Student: How does a nanobody grip a surface that mixes exposed aromatic rings and strand backbone with many acidic side chains and a few basic ones? That is the site on this DUF4258 domain-containing protein from Burkholderiales.

The target: MNDANMLRIIRDLAKKTENVFIESHAKKRMRQRNITRTQVYACLLKGVIDESAHENIRGNWKCTLRHHHAGDLIRVTAAIEKDDNGDWIAVVTVF

The starting nanobody: QVQLQESGGGLVQAGGSLRLSCAASERGRFPYSMGWFRQGPGKEREFAAAIDPNGDKIYYADSVKGRFTISRDNDKNTVYLQMNSLKPDDTAVYYCAALRRGVSPLYFTEANIAYWGQGTQVTVSS

Folding the sequences together gives this model.
């Protein structure tokens, strides 16, 4: 999967917050860095590729997006997860 | 394979409180909108409350607004229903349920349910 296709899929899924699952590690990093869910969702919807799409050992595609908001640079590492009930975005970490 | 297990039901006096829990048997991530239906004696099963995977969208039936609070702990794959100011009319079997992937809790209807709990009895005495 190339970066353009991954970005398109992420943006499509992120239109519905029901498709976004923020993992425990990412929630911890959000508290540590004062990053809000609004900033994470904005990064998924409007961000650009910061680290290129790659397939992890479980076969899931992962990338890092970045987004500037009012002088803050937000980075979100996201994976596209699949199961029998459909696709969703896992927010693995933020920084 | 996924099982939803309710707990916390029981007998309580009117004006009292109970907290229901619903744990999913899944050990990994459980990225589903979840919620509660209830069925009182001789009544149709009805929507009570629903919450999306991250807790951003929450909906209540009018009959429970201000008295019931839904929340979730995704580290335990558990959803909670805090029930305060209980009335005899709240007497019902309470069913936990999870929606199909990507369905908004706004559409928490029986047709959209992927997984059902077995139900837990709540009885509110006068």
């Amino acid at each position: 999967m190339n970066d353009a296709n991954m970005l398109r899929i992420i943006r499509d899924l992120a239109k519905k917050t029901e498709n976004v699952f923020i993992e425990s590690h990412a929630k911890k990093r959000m508290r540590q860095r004062n990053i809000t869910r609004t900033q994470v969702y904005a990064c998924l919807l409007k961000g650009v590729i910061d680290e290129s799409a790659h397939e992890n050992i479980r076969g899931n595609w992962k990338c890092t997006l970045r987004h500037h908001h009012a002088g803050d640079l937000i980075r979100v590492t996201a994976a596209i997860e699949k199961d029998d009930n459909g696709d969703w975005i896992a927010v693995v970490t933020v920084f | 394979q996924v099982q939803l297990q309710e707990s916390g039901g029981g007998l309580v006096q009117a004006g009292g409180s109970l907290r229901l829990s619903c744990a999913a048997s899944e050990r990994g991530r459980f990225p589903y909108s979840m919620g509660w239906f209830r069925q009182g004696p001789g009544k149709e099963r009805e929507f009570a409350a629903a919450i999306d995977p991250n807790g951003d969208k929450i909906y209540y039936a009018d009959s429970v607004k201000g008295r019931f609070t839904i929340s979730r702990d995704n580290d335990k794959n558990t959803v909670y229903l805090q029930m305060n100011s209980l009335k005899p009319d709240d007497t019902a079997v309470y069913y936990c349920a999870a929606l199909r992937r990507g369905v908004s809790p706004l559409y928490f209807t029986e047709a959209n349910i992927a997984y059902w709990g077995q139900g837990t009895q709540v009885t509110v005495s006068s």

Numbering runs sequentially along each chain, not by an antibody scheme.

Tutor: It has to cover the rings while satisfying the polar groups around them. Here CDR1 lies against target Phe21 and Trp88, CDR2 reaches Glu18, the Val20–Ile22 backbone and Arg37, and CDR3 meets the loop bearing Asp83 and Asn85. All structures and binding outcomes here are computed estimates, and none has been measured.

Student: The starting nanobody is our baseline. What about F30Y+K57T? Binder Phe30 grazes target Phe21, and Lys57 forms a salt bridge with target Glu18.

Tutor: Predicted affinity falls sharply, and the variant has no reliable placement on the target. Threonine cannot keep that salt bridge, a plausible cost, but the added hydroxyl at 30 may also matter.

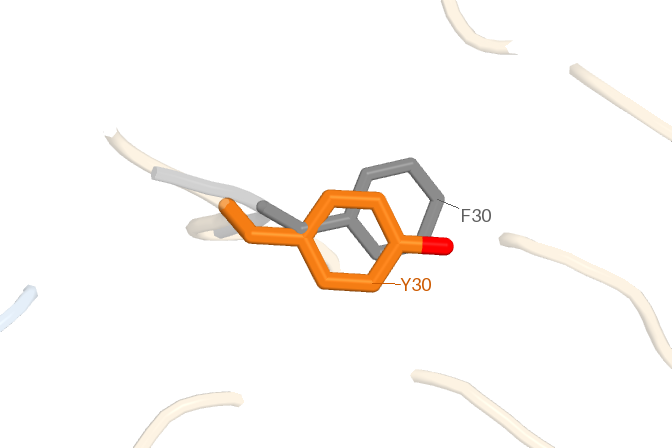
The F30Y edit, with no target residue near enough to draw; in close-ups, old side chains are gray, new ones orange and target residues blue. In every panel, a dashed line is a polar contact in that particular model; the description keeps to bonds found in a majority of the models.

Student: And R29K+P31S? Arg29 rests on target Phe21 and pairs with Glu23 and Glu81, while Pro31 lies against Phe21 and Trp88.

Tutor: Computed binding goes up, making this the baseline. Lys29 keeps only Phe21, and Ser31 touches both rings. Elsewhere, binder Ser104 gains a backbone hydrogen bond to target Glu18, and binder Asp52 no longer crowds that like charge. Those shifts may outweigh the lost salt bridges, though neither edit can be credited alone.

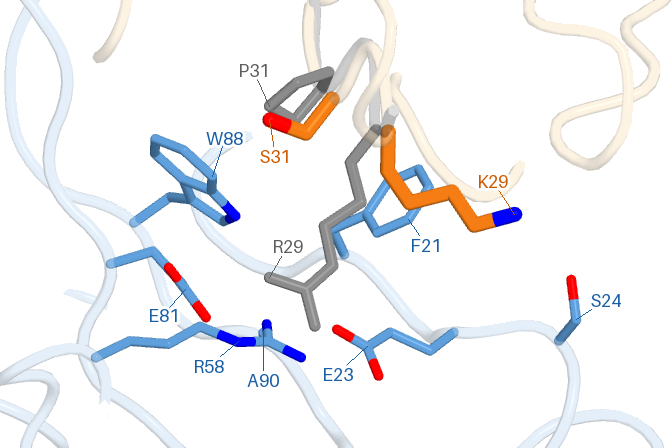
R29K+P31S near target Phe21, Glu23, Glu81 and Trp88.

Student: Y32M+D56N? Tyr32 hydrogen-bonds to target Asp83 and Asn85. Asp56 forms a salt bridge with target Arg37 and a hydrogen bond with Tyr41.

Tutor: This is predicted to impair binding greatly. Met32 touches Asn85 without hydrogen bonding, and Asn56 keeps just a neutral bond to Arg37. Losing both the hydroxyl and the charge probably weakens two separate patches.

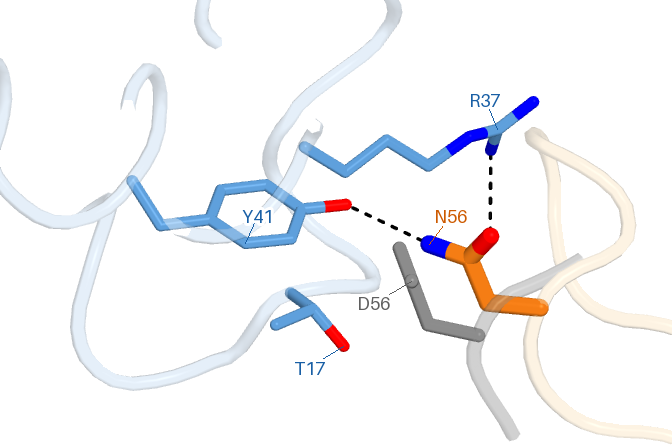
D56N with target Thr17, Arg37 and Tyr41.

Student: K29R+A114R? Lys29 sits against target Phe21, and Ala114 in CDR3 just brushes target Asn85.

Tutor: Predicted affinity falls. Arg114 gains a salt bridge to target Asp84, but Arg29 makes no lasting contact, and binder Tyr32 loses its hydrogen bond to Asn85. The new ion pair apparently does not repay those losses.

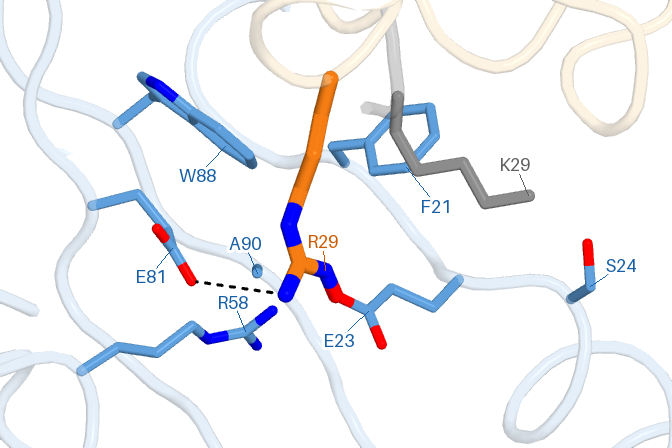
K29R near target Phe21, Glu23 and Glu81.

Student: N54D+D56W? Asn54 hydrogen-bonds to the backbone of target Val20 and Ile22, and to Tyr41. Asp56 pairs with target Arg37.

Tutor: Computed binding goes down steeply, with no dependable docking. Asparagine both donates and accepts hydrogen bonds, whereas aspartate only accepts, which may not suit that backbone. Tryptophan also replaces a paired charge with bulk.

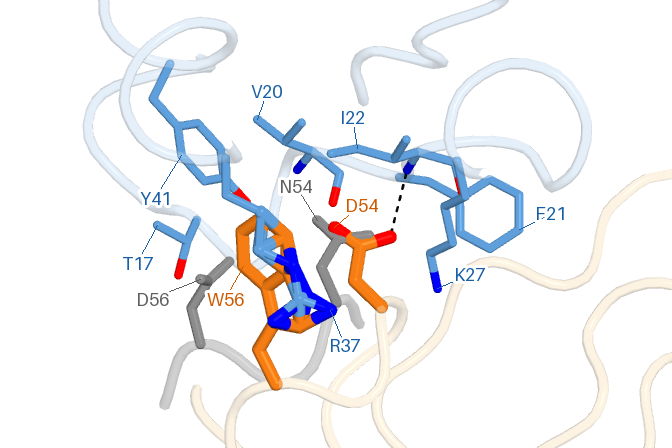
N54D+D56W with target Val20, Ile22, Arg37 and Tyr41.

Student: R101Y+A114L? Arg101 forms a salt bridge with target Asp83 and lies along Asn85, Gly86 and Trp88. Ala114 skims Asn85.

Tutor: Predicted affinity drops a long way, and the complex is left uncertain. Tyrosine could cover a ring but cannot balance Asp83's charge, a possible cause alongside the larger residue at 114.

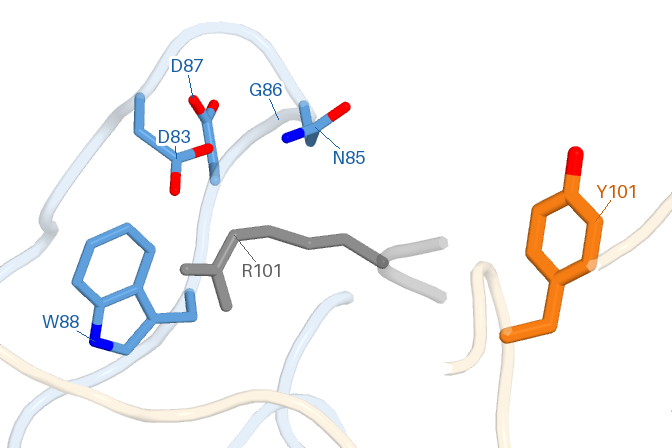
R101Y, laid onto the earlier design's pose, beside target Asp83, Asn85 and Trp88.

Student: S31P+P53L? Ser31 touches target Phe21 and Trp88, and Pro53 touches target Glu18.

Tutor: This is predicted to improve binding greatly, and becomes the baseline. Pro31 meets both rings, while Leu53 keeps Glu18 and also reaches Phe21. Binder Asn54 and Asp56 give up their hydrogen bonds to target Tyr41, but Asn54 gains a backbone bond with target Lys27, and binder Lys57 bonds to Thr17. Fuller nonpolar cover of Phe21 is a likely reason, though the edits are not separated.

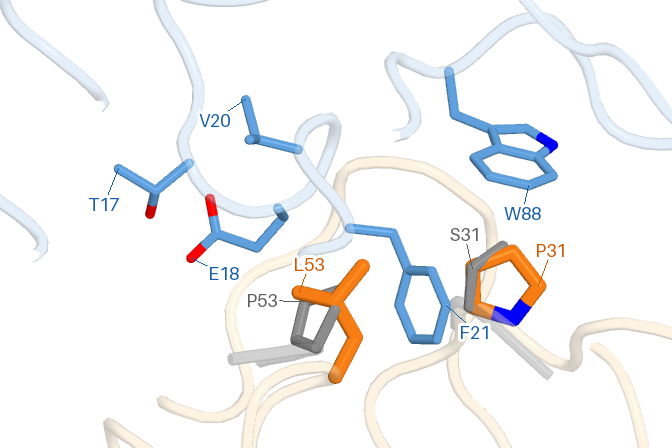
S31P+P53L with target Glu18, Phe21 and Trp88.

Student: P31T+N54W? Pro31 lies against those two target rings, and Asn54 holds the target backbone at Val20 and Ile22.

Tutor: Computed binding goes down heavily, and no trustworthy arrangement emerges. An indole is probably too bulky to replace the small amide, and threonine lacks proline's rigidity.

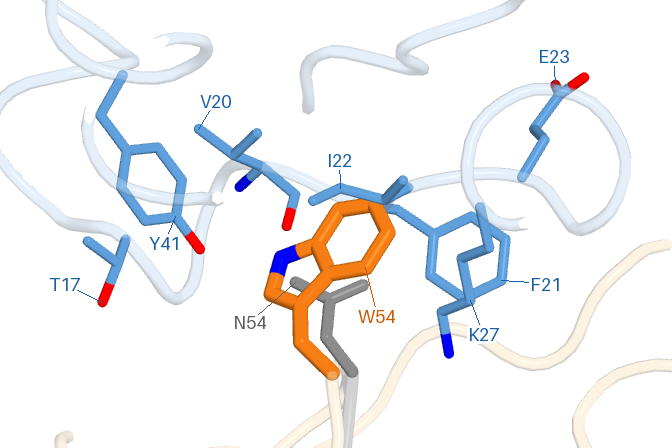
N54W, laid onto the earlier design's pose, near target Val20, Phe21 and Ile22.

Student: K29R+V103R? In this baseline, Lys29 touches target Phe21 and forms salt bridges with Glu23 and Glu81. Val103 grazes target Glu18.

Tutor: Predicted affinity falls. Arg29 keeps both salt bridges but comes close to target Arg58, and Arg103 finds no firm partner. Repulsion may contribute here, although the other variant with K29R also fares worse without it.

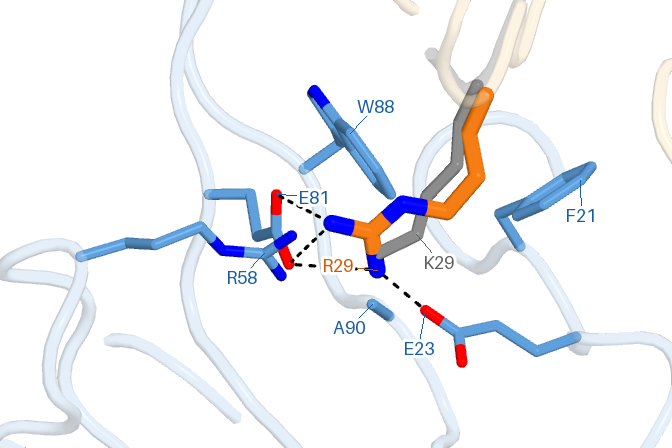
K29R among target Phe21, Glu23, Arg58 and Glu81.

Student: P31L+R101E? Both old residues touch target Trp88. Pro31 also meets Phe21, and Arg101 pairs with Asp83.

Tutor: The pair is predicted to impair binding severely, leaving no credible binding mode. Glutamate would face Asp83 with a like charge, and leucine may fit the rings less neatly.

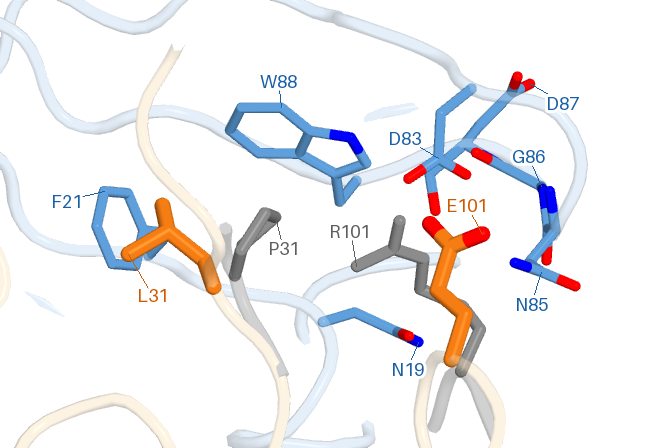
P31L+R101E, laid onto the earlier design's pose, near target Phe21, Asp83 and Trp88.

Student: N54V+R101I? Asn54 bonds to the target's strand backbone, and Arg101 to its Asp83.

Tutor: Again predicted affinity falls steeply, and the nanobody's position is unresolved. Neither branched hydrocarbon can make those bonds, so polar target groups would probably go unsatisfied.

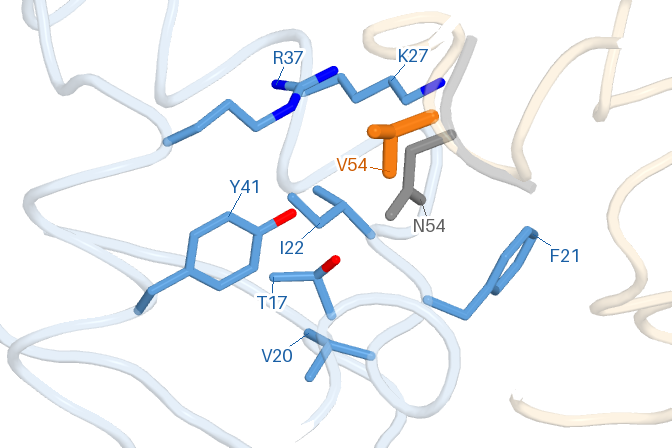
N54V, laid onto the earlier design's pose, near target Val20, Phe21 and Ile22.

Student: S33V+V103A? Ser33 has no consistent target contact, and Val103 only skims target Glu18.

Tutor: Computed binding goes down a great deal. Both new residues merely brush Glu18. Binder Asn54 and Asp56 regain target Tyr41, while the bonds to target Lys27 and Thr17 disappear. The contacts hardly explain so large a loss; these positions may support the loops' shape.

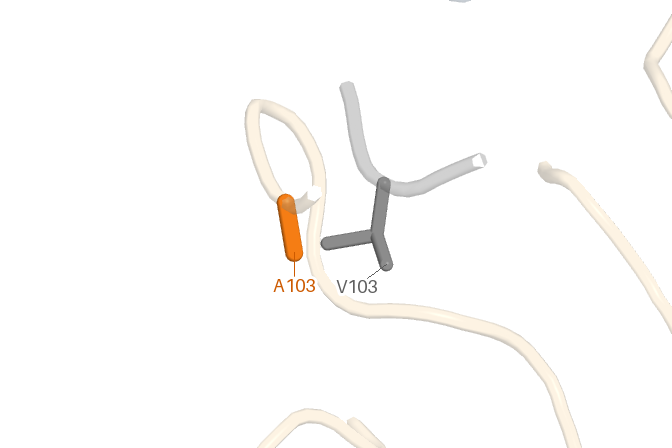
V103A, with no target residue close enough to draw.

Student: P31V+Y115R? Pro31 covers target Phe21 and Trp88, and Tyr115 hydrogen-bonds to target Asn85.

Tutor: This is predicted to impair binding. Val31 keeps both rings, and Arg115 pairs with target Asp84. Asn85 gains backbone bonds from CDR3 but loses those from binder Tyr32 and Tyr115, and framework Asn74 leaves Phe21. Reaching Asp84 again seems a poor trade.

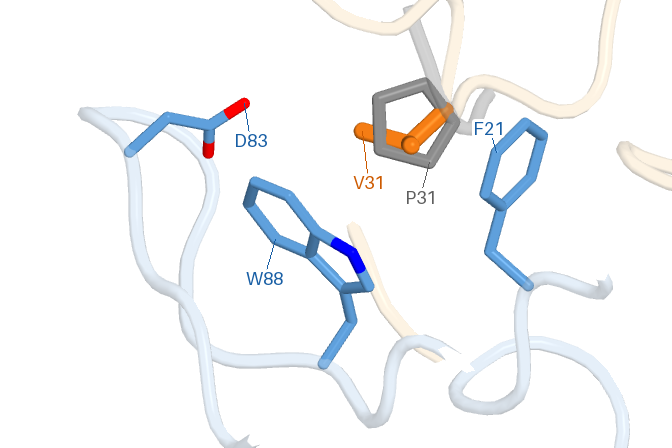
P31V with target Phe21, Asp83 and Trp88.

Student: Y32W+G102K? Tyr32 bonds to target Asp83 and Asn85, while Gly102 lightly touches target Lys16, Glu18 and Asn19.

Tutor: Predicted affinity falls markedly. Trp32 rests on Asn85 without either hydrogen bond, Lys102 makes only glancing contacts, and binder Lys57 loses its salt bridge to Glu18. The extra bulk seems to displace polar contacts without replacing them.

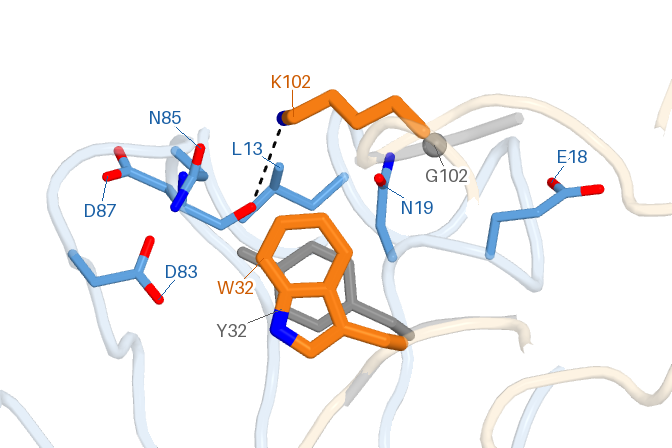
Y32W+G102K near target Glu18, Asn19, Asp83 and Asn85.

Student: N54W+G102N? Asn54 grips the target backbone, and Gly102 passes close to target Glu18 and Asn19.

Tutor: Computed binding goes down sharply, without a convincing complex. Both variants with Trp54 behave this way, which points toward position 54, though losing glycine's flexibility could contribute.

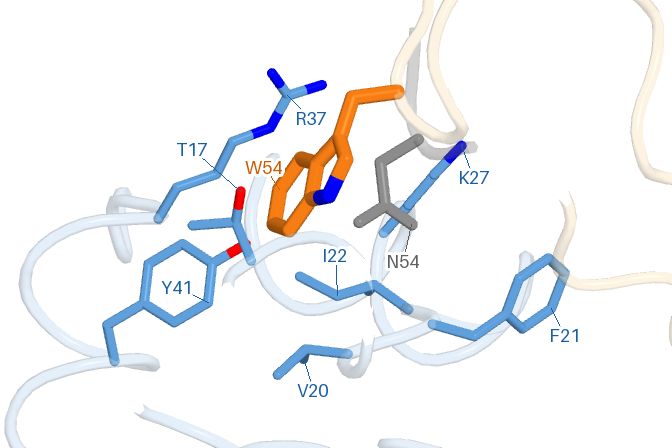
N54W near target Val20, Phe21 and Ile22.

Student: P31W+Y32Q? Pro31 contacts the target's two rings, and Tyr32 its Asp83 and Asn85.

Tutor: Predicted affinity falls far below the baseline. Trp31 still touches both rings, but Gln32 bonds only to Asn85, and binder Lys29 loses its packing against target Phe21 and Glu23. The large indole may push CDR1 out of place.

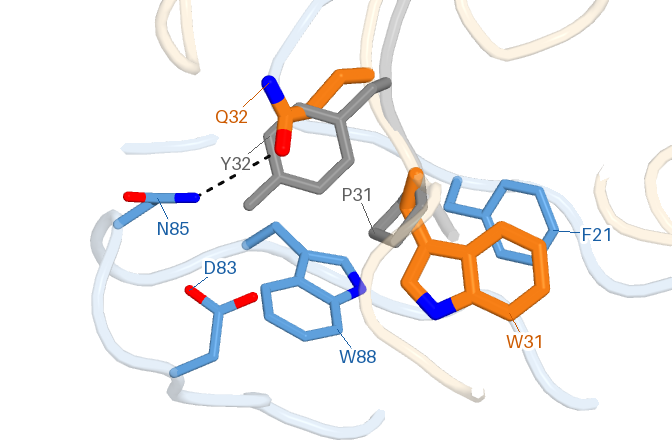
P31W+Y32Q with target Phe21, Asp83, Asn85 and Trp88.

Student: P31W+N54H? Pro31 sits on target Phe21 and Trp88, and Asn54 bonds to the Val20 and Ile22 backbone.

Tutor: These edits are predicted to impair binding greatly, and no stable placement appears. Histidine can hydrogen-bond, but its ring probably cannot match the amide's geometry, and Trp31 adds bulk nearby.

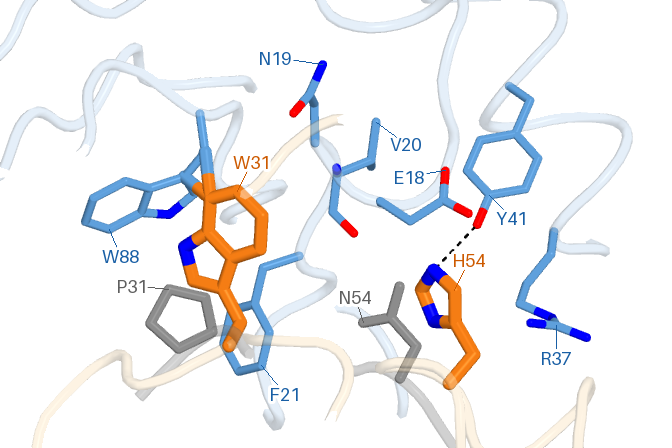
P31W+N54H near target Val20, Phe21 and Trp88.

Student: Which design comes out best overall?

Tutor: The baseline formed by S31P+P53L. Since position 31 returns to proline, it differs from the start only by R29K+P53L. Its predicted affinity is far higher, and its interface is modelled with confidence.

Its sequence: QVQLQESGGGLVQAGGSLRLSCAASERGKFPYSMGWFRQGPGKEREFAAAIDLNGDKIYYADSVKGRFTISRDNDKNTVYLQMNSLKPDDTAVYYCAALRRGVSPLYFTEANIAYWGQGTQVTVSS

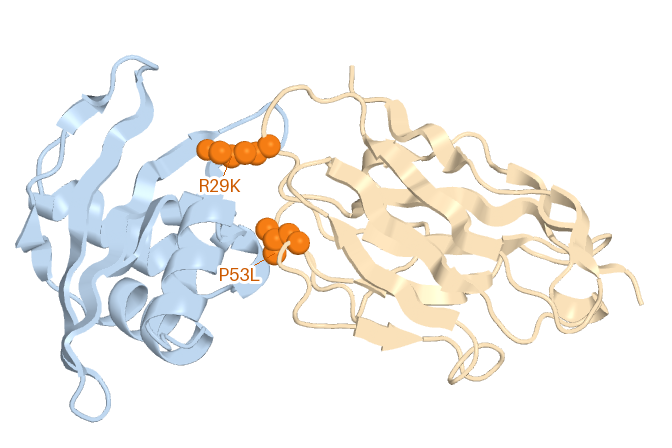
The whole final complex, with the target pale blue, the binder pale orange and side chains that differ from the start as orange spheres.

Student: So what does this target want from a binder?

Tutor: The predictions favor compact nonpolar cover for its rings: binder Pro31 against Phe21 and Trp88, and Leu53 against Phe21. They favor a small amide at binder position 54 for the Val20 and Ile22 backbone, and tyrosines at 32 and 115 for the Asn85 loop. Around these they favor matched charges, with binder Lys29 facing target Glu23 and Glu81, Asp56 facing Arg37, Lys57 facing Glu18, and Arg101 facing Asp83.

They disfavor replacing Asn54, Arg101 or Tyr32, adding bulk at 31 or 102, and reaching for target Asp84 at the expense of existing hydrogen bonds. Even binder residues with little contact, such as Ser33 and Val103, deserve caution. Because every variant carries paired edits, each preference for a single position remains an inference.